Designing an antibody against ribosomal protein L29

The target, 50S ribosomal protein L29 from Nitrosopumilus sp.: MNKDNYNGILGQLKAIREKMKKQLEEHFQELSANPTPKRRQKLDLKVALIREALADNYKMIEKEKNKHDNE

The starting antibody Fv: VH: QVQLKESGPGLVAPSQSLSITCTVSGFSLTSPSLHWVRQPPGKGLEWLGMMKSNGSTNYNSALKSRLSISKDNSKSQVFLKMNSLQTDDTAMYYCASDYYYRDGGMSYWGQGTSVTVSS VL: DIVMTQSPSSLAMSVGQKVTMNCKSSQSLESEEEFWDPLAWYQQKPGQSPKLLIYFAKYRYSGVPDRFIGSGSGTDFTLTISSVEAEDLADYFCQQDRNGISTFGGGTKVEIK

Predicted starting complex, target first:
């Protein structure tokens, strides 16, 4: 994989990471405003799912970095 | 609703082993980490170790040789075992969960179980 | 392991005063894996279990009054109570969880005079 393809794939993974970070920040801010119990439960689930997606995204980023390190 | 409850022996003789059970209920679809924390009377909090949902564990490095954390998923229980107890292991023992905020904070705590190490 | 140092060890304040306490880590808590510093603050009132106040250094947990303010990053963190109340009599602990091995600070005891 040449450098342009690597930067493109890694760049896309990092952009997804930044989007998920912003989604979490919005949810954390709403949680700090003491929402209703039903809304809090829904936000808690959204936070948990996005946290799992961030963990998977980190693994994909590290895998992509290792391709370049082995060249 | 997440609830955690510790159950332990109360009194233990020196050089014996401690076994404490944390019973967990109310977990959602996410699988948080479960932590063990102790607090000697009048003193601060000391982290002992944790178990992730996948069963992997991390331990306080100073206590690692004496600690073991295990679980029984069918009973929703996590266990702490600590060997070779001494009087300075006297403390309140807590289980706690980082349910929503992995690495950010432990949002749920049990009430604790008191353990006294005395002859 | 990352050592967490809290200061002061104790303080006494009148109702309505601003309380400031600090927590310093021996290593930066920043991580490429996480966007937020894995630093939490806990309140422990006499005879009770600890309660989470602040997660990721700056976000208030559910039900925590807005007078509790977390700030800082990297190695230096602050918990502020903007106008202390009688019910804030407690010990306060910081906690880091950067590498899956957590440590607590030594605590700050807040008394209301």
């Amino acid at each position: 994989m040449n450098k342009d393809n690597y930067n493109g794939i890694l760049g896309q993974l990092k952009a997804i990471r930044e989007k998920m970070k912003k989604q979490l920040e919005e949810h954390f801010q709403e949680l700090s405003a003491n929402p209703t119990p039903k809304r809090r439960q829904k936000l808690d689930l959204k936070v948990a799912l996005i946290r799992e997606a961030l963990a998977d995204n980190y693994k994909m980023i590290e895998k992509e970095k290792n391709k370049h390190d082995n060249e | 609703q997440v609830q955690l409850k510790e159950s332990g022996p109360g009194l233990v003789a020196p050089s014996q082993s401690l076994s404490i059970t944390c019973t967990v209920s109310g977990f959602s679809l996410t699988s948080p980490s479960l932590h063990w924390v102790r607090q000697p009377p009048g003193k601060g909090l000391e982290w002992l170790g944790m178990m992730k949902s996948n069963g992997s564990t991390n331990y306080n490095s100073a206590l690692k040789s004496r600690l073991s954390i295990s679980k029984d998923n069918s009973k929703s229980q996590v266990f702490l075992k600590m060997n070779s107890l001494q009087t300075d292991d006297t403390a309140m023992y807590y289980c706690a969960s980082d349910y929503y905020y992995r690495d950010g904070g432990m949002s749920y705590w049990g009430q604790g179980t008191s353990v006294t190490v005395s002859s | 392991d990352i050592v967490m140092t809290q200061s002061p060890s104790s303080l006494a304040m009148s109702v309505g005063q601003k309380v400031t306490m600090n927590c310093k880590s021996s290593q930066s808590l920043e991580s490429e894996e996480e966007f937020w510093d894995p630093l939490a603050w806990y309140q422990q009132k006499p005879g009770q279990s600890p309660k989470l106040l602040i997660y990721f250094a700056k976000y208030r947990y559910s039900g925590v009054p807005d007078r509790f303010i977390g700030s800082g990053s990297g190695t230096d963190f602050t918990l502020t109570i903007s106008s202390v109340e009688a019910e804030d009599l407690a010990d306060y602990f910081c906690q880091q969880d950067r590498n899956g091995i957590s440590t607590f600070g030594g605590g700050t005891k807040v008394e209301i005079k």

The site was largely helical, with hydrophobic Leu24, Phe28 and Leu54 among charged residues such as Arg17, Lys21, Asp44 and Arg51. CDR-L1 lay against Arg17, Lys21 and Leu24, CDR-L2 covered Phe28, and CDR-H3 reached Asp44 and Val47. Antibody residues are marked VH or VL and numbered sequentially along each chain, while unmarked residues belong to the target. All structures and outcomes here were predicted by computer, and none was measured.

1. VH Tyr100Ile ranked about the same as the starting design and was not kept. Isoleucine lay against Asp44, as tyrosine had, and also reached Val47, while VH Arg102 lost its backbone hydrogen bond with Arg51. An aromatic ring seemed unnecessary here.

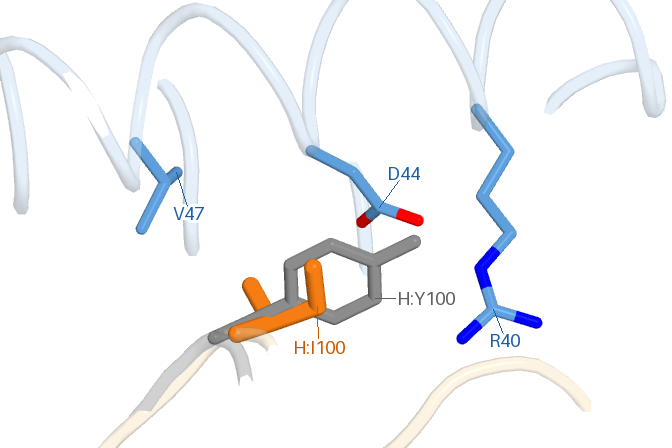
VH Tyr100Ile near Arg40, Asp44 and Val47, with the old side chain gray, the new one orange and target residues blue. Throughout, dashed lines are the polar contacts of just the one model drawn; the text goes by what most predictions agree on, which may be fewer bonds.

2. VH Thr30Lys/VL Tyr59Ile ranked worse, and the complex could not be modelled reliably. VH Thr30 had made no lasting contact, whereas VL Tyr59 had rested on Phe28. Losing that aromatic pairing is the likelier cause, though neither substitution was tried alone.

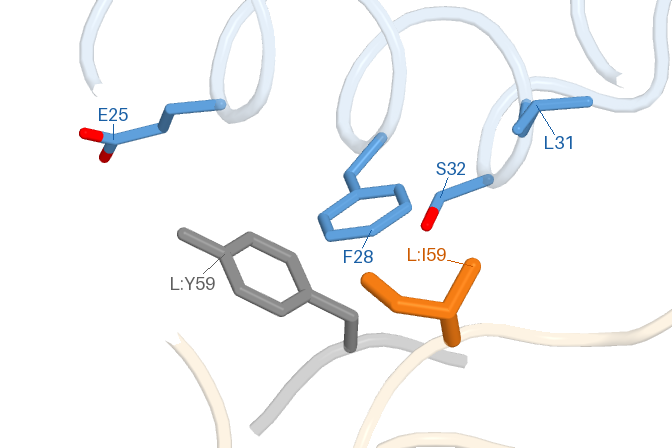
VL Tyr59Ile near Glu25, Phe28, Leu31 and Ser32.

3. With VH Tyr100Leu/VL Phe35Leu, computed binding went up, making this the best design so far. Both leucines kept their predecessors' partners: Asp44 for VH Leu100, and Arg17, Lys21 and Leu54 for VL Leu35. VL Trp36 gained a hydrogen bond to Glu25 and VL Tyr59 reached Gln29, while contacts with Val47 and Arg51 were lost. The smaller side chains may have let the loops settle differently.

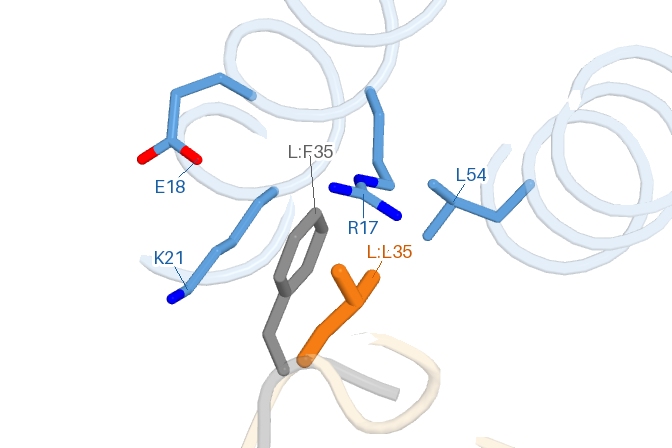
VL Phe35Leu among Arg17, Glu18, Lys21 and Leu54.

4. VL Trp36Phe ranked better and was carried forward. Phenylalanine gave up tryptophan's hydrogen bond to Glu25 but still fitted against Lys21, Leu24, Glu25 and Phe28. This patch apparently suited a compact nonpolar ring and could do without the hydrogen bond.

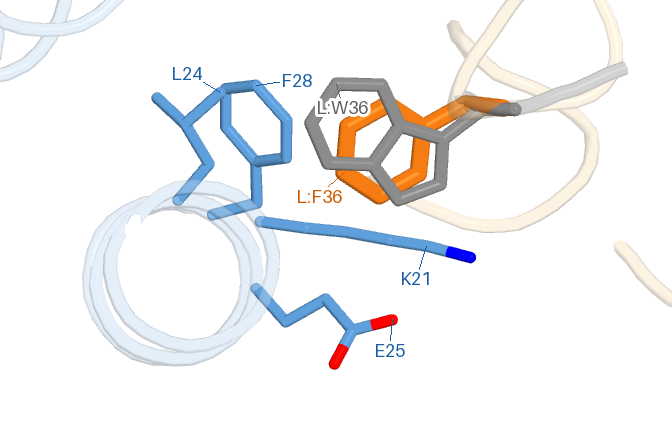
VL Trp36Phe beside Lys21, Leu24, Glu25 and Phe28.

5. VH Arg102Leu/VH Asp103Ser/VL Glu33Asp left computed binding essentially unchanged and was set aside. Both VH positions had only grazed Arg51; the leucine still did, and the serine made no lasting contact. VL Asp33 lost the backbone hydrogen bond with Arg17 and the contact with Tyr58, and sat near the like-charged Glu62. The contacts do not explain why this cost so little.

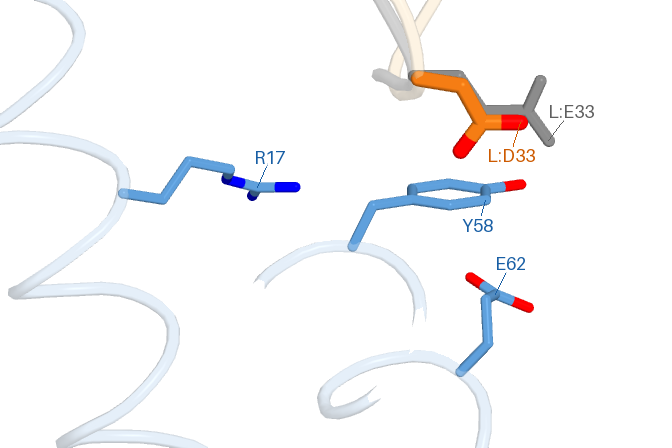
VL Glu33Asp near Arg17, Tyr58 and Glu62.

6. Computed binding went down with VH Arg102Ile/VL Leu35Gly. The isoleucine skimmed Arg51 much as arginine had. Glycine, with no side chain, gave up Arg17 and Leu54 and only brushed Lys21, and VL Glu32 lost its backbone hydrogen bond with Arg17. The emptied space and a more flexible loop probably explain the drop.

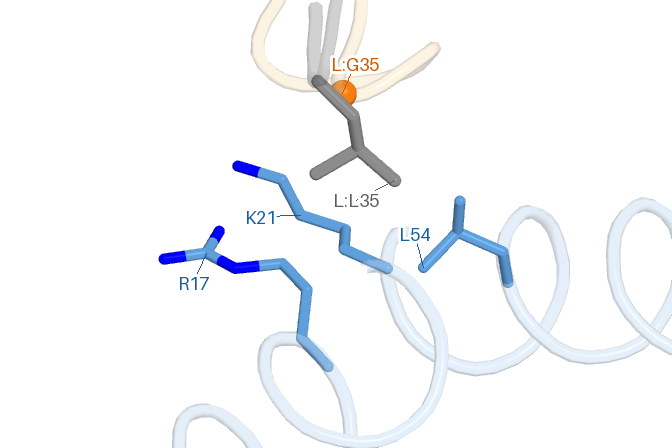
VL Leu35Gly beside Arg17, Lys21 and Leu54.

7. VL Phe56Met/VL Arg60Gly/VL Ser62Gly ranked far worse, with no trustworthy arrangement of the complex. VL Phe56 had touched Phe28 and Arg51, VL Arg60 had lain against Ser32 with a backbone hydrogen bond, and VL Ser62 had hydrogen-bonded to Arg40. Removing a ring and adding glycines may have loosened CDR-L2, but the effects cannot be separated.

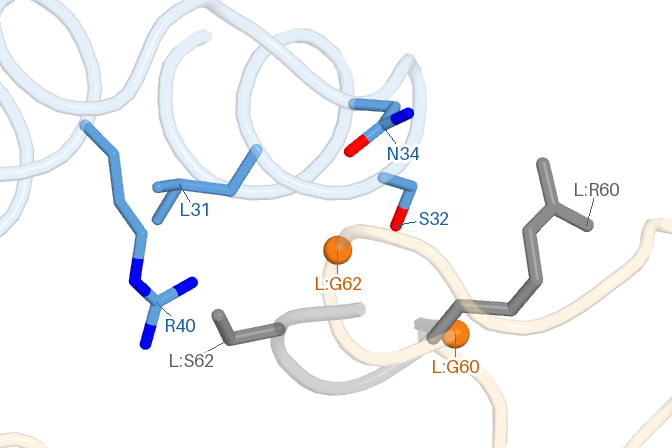
VL Ser62Gly and VL Arg60Gly near Leu31, Ser32, Asn34 and Arg40.

8. VH Leu100Ile/VL Leu35Asp sent computed binding sharply down. The isoleucine stayed on Asp44. The aspartate formed a salt bridge with Lys21 but lost Arg17 and Leu54, while VL Glu32 picked up Tyr58. Since isoleucine had been tolerated at VH 100 earlier, aspartate is the main suspect. Despite their charged tips, arginine and lysine have hydrocarbon stems that can favor a nonpolar neighbor.

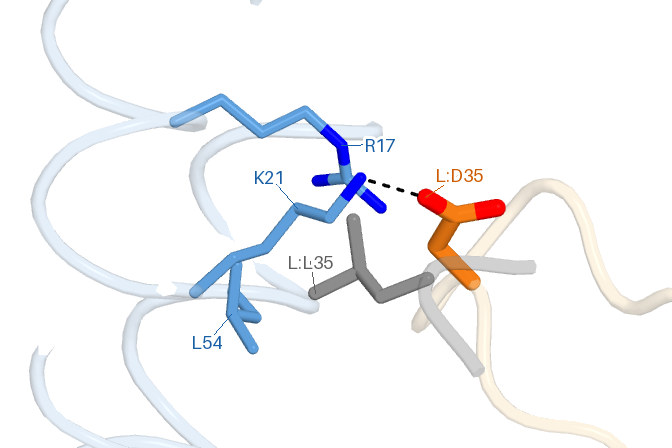
VL Leu35Asp beside Arg17, Lys21 and Leu54.

9. VH Asp103Lys/VH Met106Leu/VL Glu33Arg ranked better and became the best design so far. Neither new VH residue held a steady contact. VL Arg33 kept the backbone hydrogen bond with Arg17 and the packing on Tyr58, and neighboring VL Glu32 gained a salt bridge to Lys65. Less negative charge near Glu62 may have helped, although no single substitution can take the credit.

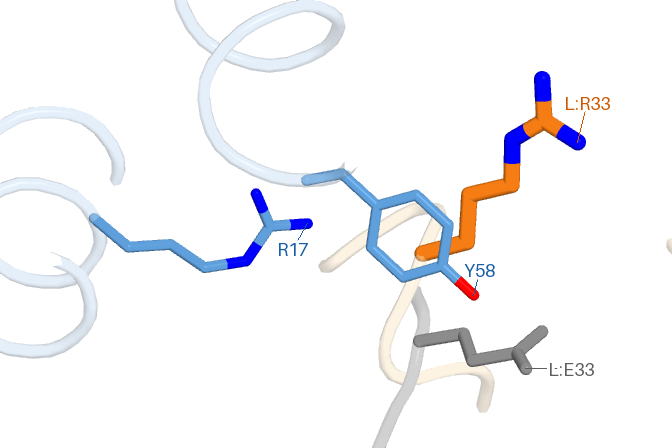
VL Glu33Arg near Arg17 and Tyr58.

10. For VH Leu29Phe/VL Leu35Glu, the ranking was worse. Where VH Leu29 had packed against Asp44, phenylalanine only grazed it and Gln41. The glutamate retained Lys21 and Leu54 and formed a salt bridge with Arg51, but lost Arg17. Charge again seemed a poor trade for leucine, though the VH substitution may have contributed.

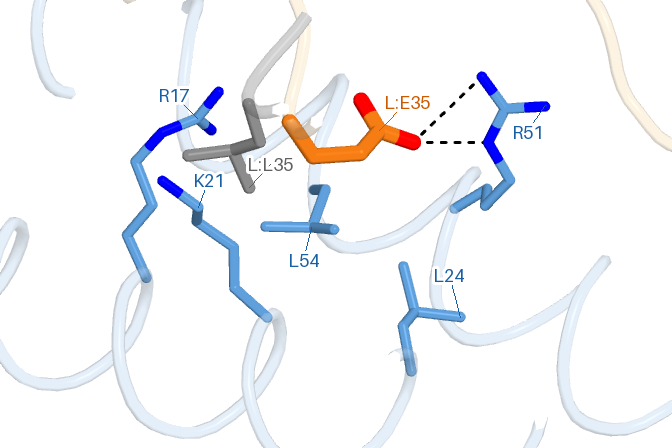
VL Leu35Glu among Arg17, Lys21, Leu24, Arg51 and Leu54.

11. VL Glu34Ile made no real difference to computed binding and was not adopted. The salt bridge to Arg51 vanished and isoleucine found no partner. The backbone hydrogen bonds of VL Glu32 and VL Arg33 with Arg17 also went, as did the contact between VL Phe56 and Arg51. These interactions may have been worth little, since exposed polar groups compete with water.

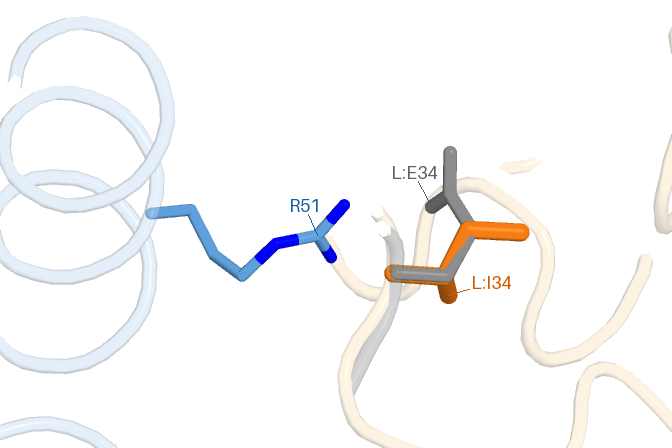
VL Glu34Ile near Arg51.

12. VL Pro38Gln ranked level with the best design so far, which stayed in place. Neither proline nor glutamine engaged the target. A backbone hydrogen bond appeared between VL Val64 and Asn34, without evident benefit.

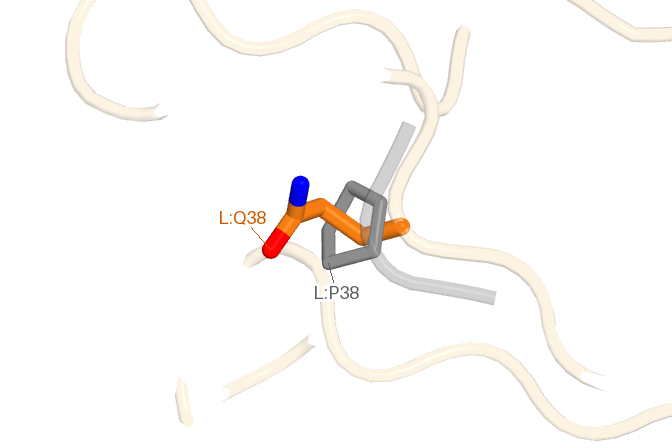
VL Pro38Gln, with no target residue close enough to draw.

13. Computed binding went down steeply for VL Phe36Val/VL Tyr59Asn/VL Tyr61Asn, and the antibody could not be placed with confidence. VL Phe36 and VL Tyr59 had both pressed on Phe28, while VL Tyr61 had merely brushed Asn34. Small valine and polar asparagine probably could not replace the rings covering Phe28.

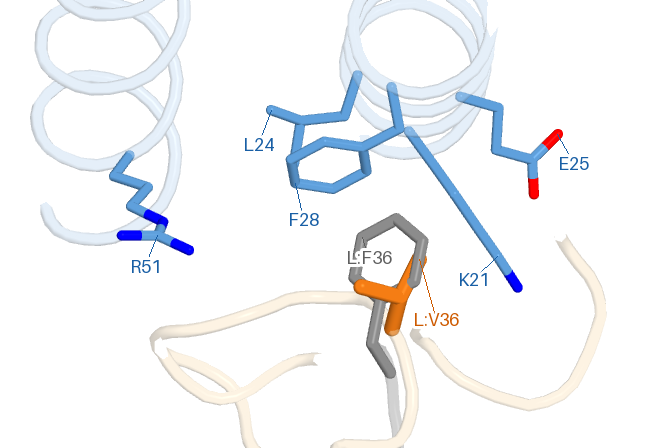
VL Phe36Val near Lys21, Leu24, Glu25, Phe28 and Arg51.

14. VL Arg33Lys ranked about the same, so arginine stayed. Lysine preserved both the backbone hydrogen bond with Arg17 and the contact with Tyr58. Either long, basic side chain appeared to serve.

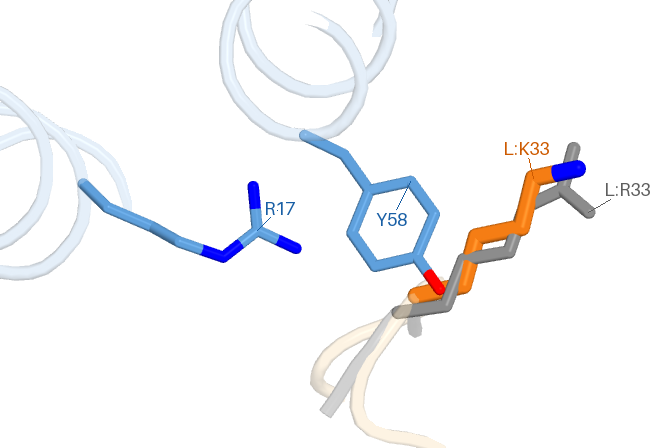
VL Arg33Lys near Arg17 and Tyr58.

15. VH Leu29Ile/VL Phe36Gln/VL Tyr59Asp ranked far worse and yielded no dependable model of the complex. VH Leu29 had contacted Asp44, and the two VL rings had covered the stretch from Lys21 to Gln29. Polar replacements likely suited Leu24 and Phe28 poorly, and aspartate may also have been repelled by Glu25, though the causes were not isolated.

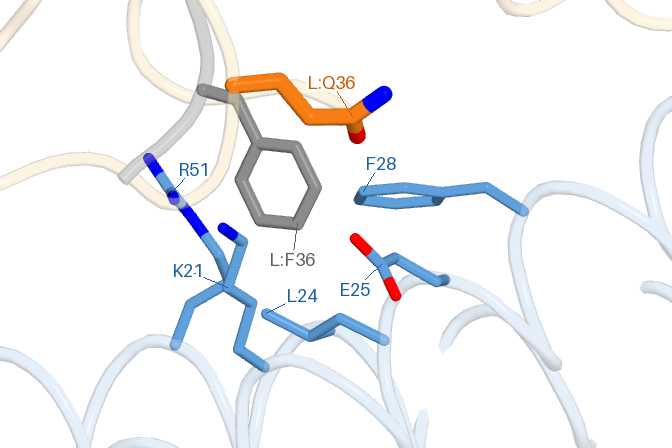
VL Phe36Gln, laid onto the earlier design's pose, near Lys21, Leu24, Glu25, Phe28 and Arg51.

16. VH Leu34Val/VH Tyr99Asn raised computed binding and was kept. Neither original residue had a steady contact; valine likewise had none, and asparagine only grazed Asp44. However, VH Tyr101 now settled onto Asp44, Leu45 and Ala48, while VH Leu100 left Asp44 and VL Phe56 left Arg51. The gain was probably indirect, through a repositioned CDR-H3.

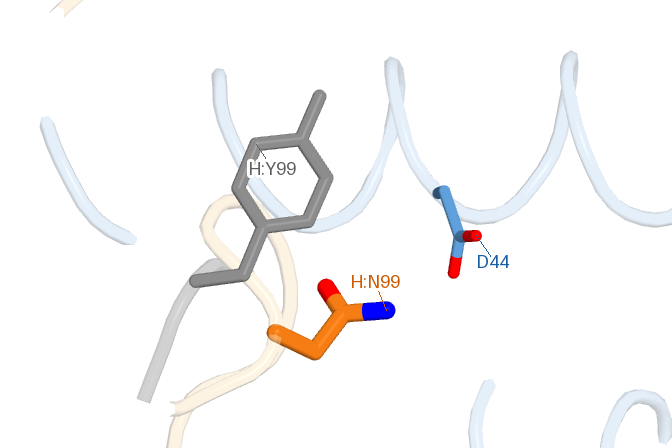
VH Tyr99Asn near Asp44.

That variant was the best overall, ranking far better than the start, with a confidently predicted interface. It carried VH Leu34Val/Tyr99Asn/Tyr100Leu/Asp103Lys/Met106Leu and VL Glu33Arg/Phe35Leu/Trp36Phe.

The final design: VH: QVQLKESGPGLVAPSQSLSITCTVSGFSLTSPSVHWVRQPPGKGLEWLGMMKSNGSTNYNSALKSRLSISKDNSKSQVFLKMNSLQTDDTAMYYCASDNLYRKGGLSYWGQGTSVTVSS VL: DIVMTQSPSSLAMSVGQKVTMNCKSSQSLESERELFDPLAWYQQKPGQSPKLLIYFAKYRYSGVPDRFIGSGSGTDFTLTISSVEAEDLADYFCQQDRNGISTFGGGTKVEIK

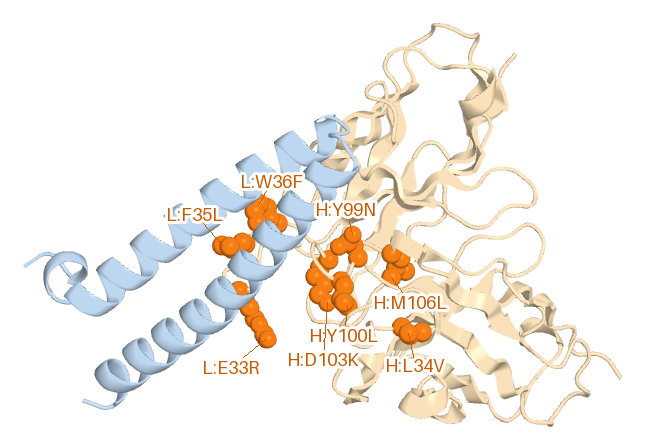
The whole final complex, with the target pale blue, the antibody pale orange and side chains that differ from the start as orange spheres.

The predictions favor aromatic cover for Phe28, supplied by VL Phe36, Tyr55, Phe56 and Tyr59, with phenylalanine preferred to tryptophan at VL 36. Beside it, they favor leucine at VL 35, against Leu54 and the stems of Arg17 and Lys21. At one edge, arginine or lysine suited VL 33 next to Tyr58, and VL Glu32 paired with Lys65. At the other, VH Tyr101 lay on Asp44, Leu45 and Ala48, and VH Arg102 finished against Phe28, Leu31 and Val47 with a salt bridge to Asp44. VL 34 and 38 tolerated the substitutions tried.

The predictions argue against glycine or acids at VL 35, stripping the rings around Phe28, and glycines at VL 60 and 62, although all of these came alongside other substitutions. Overall, they favor well-fitted nonpolar packing over a salt bridge gained at its expense.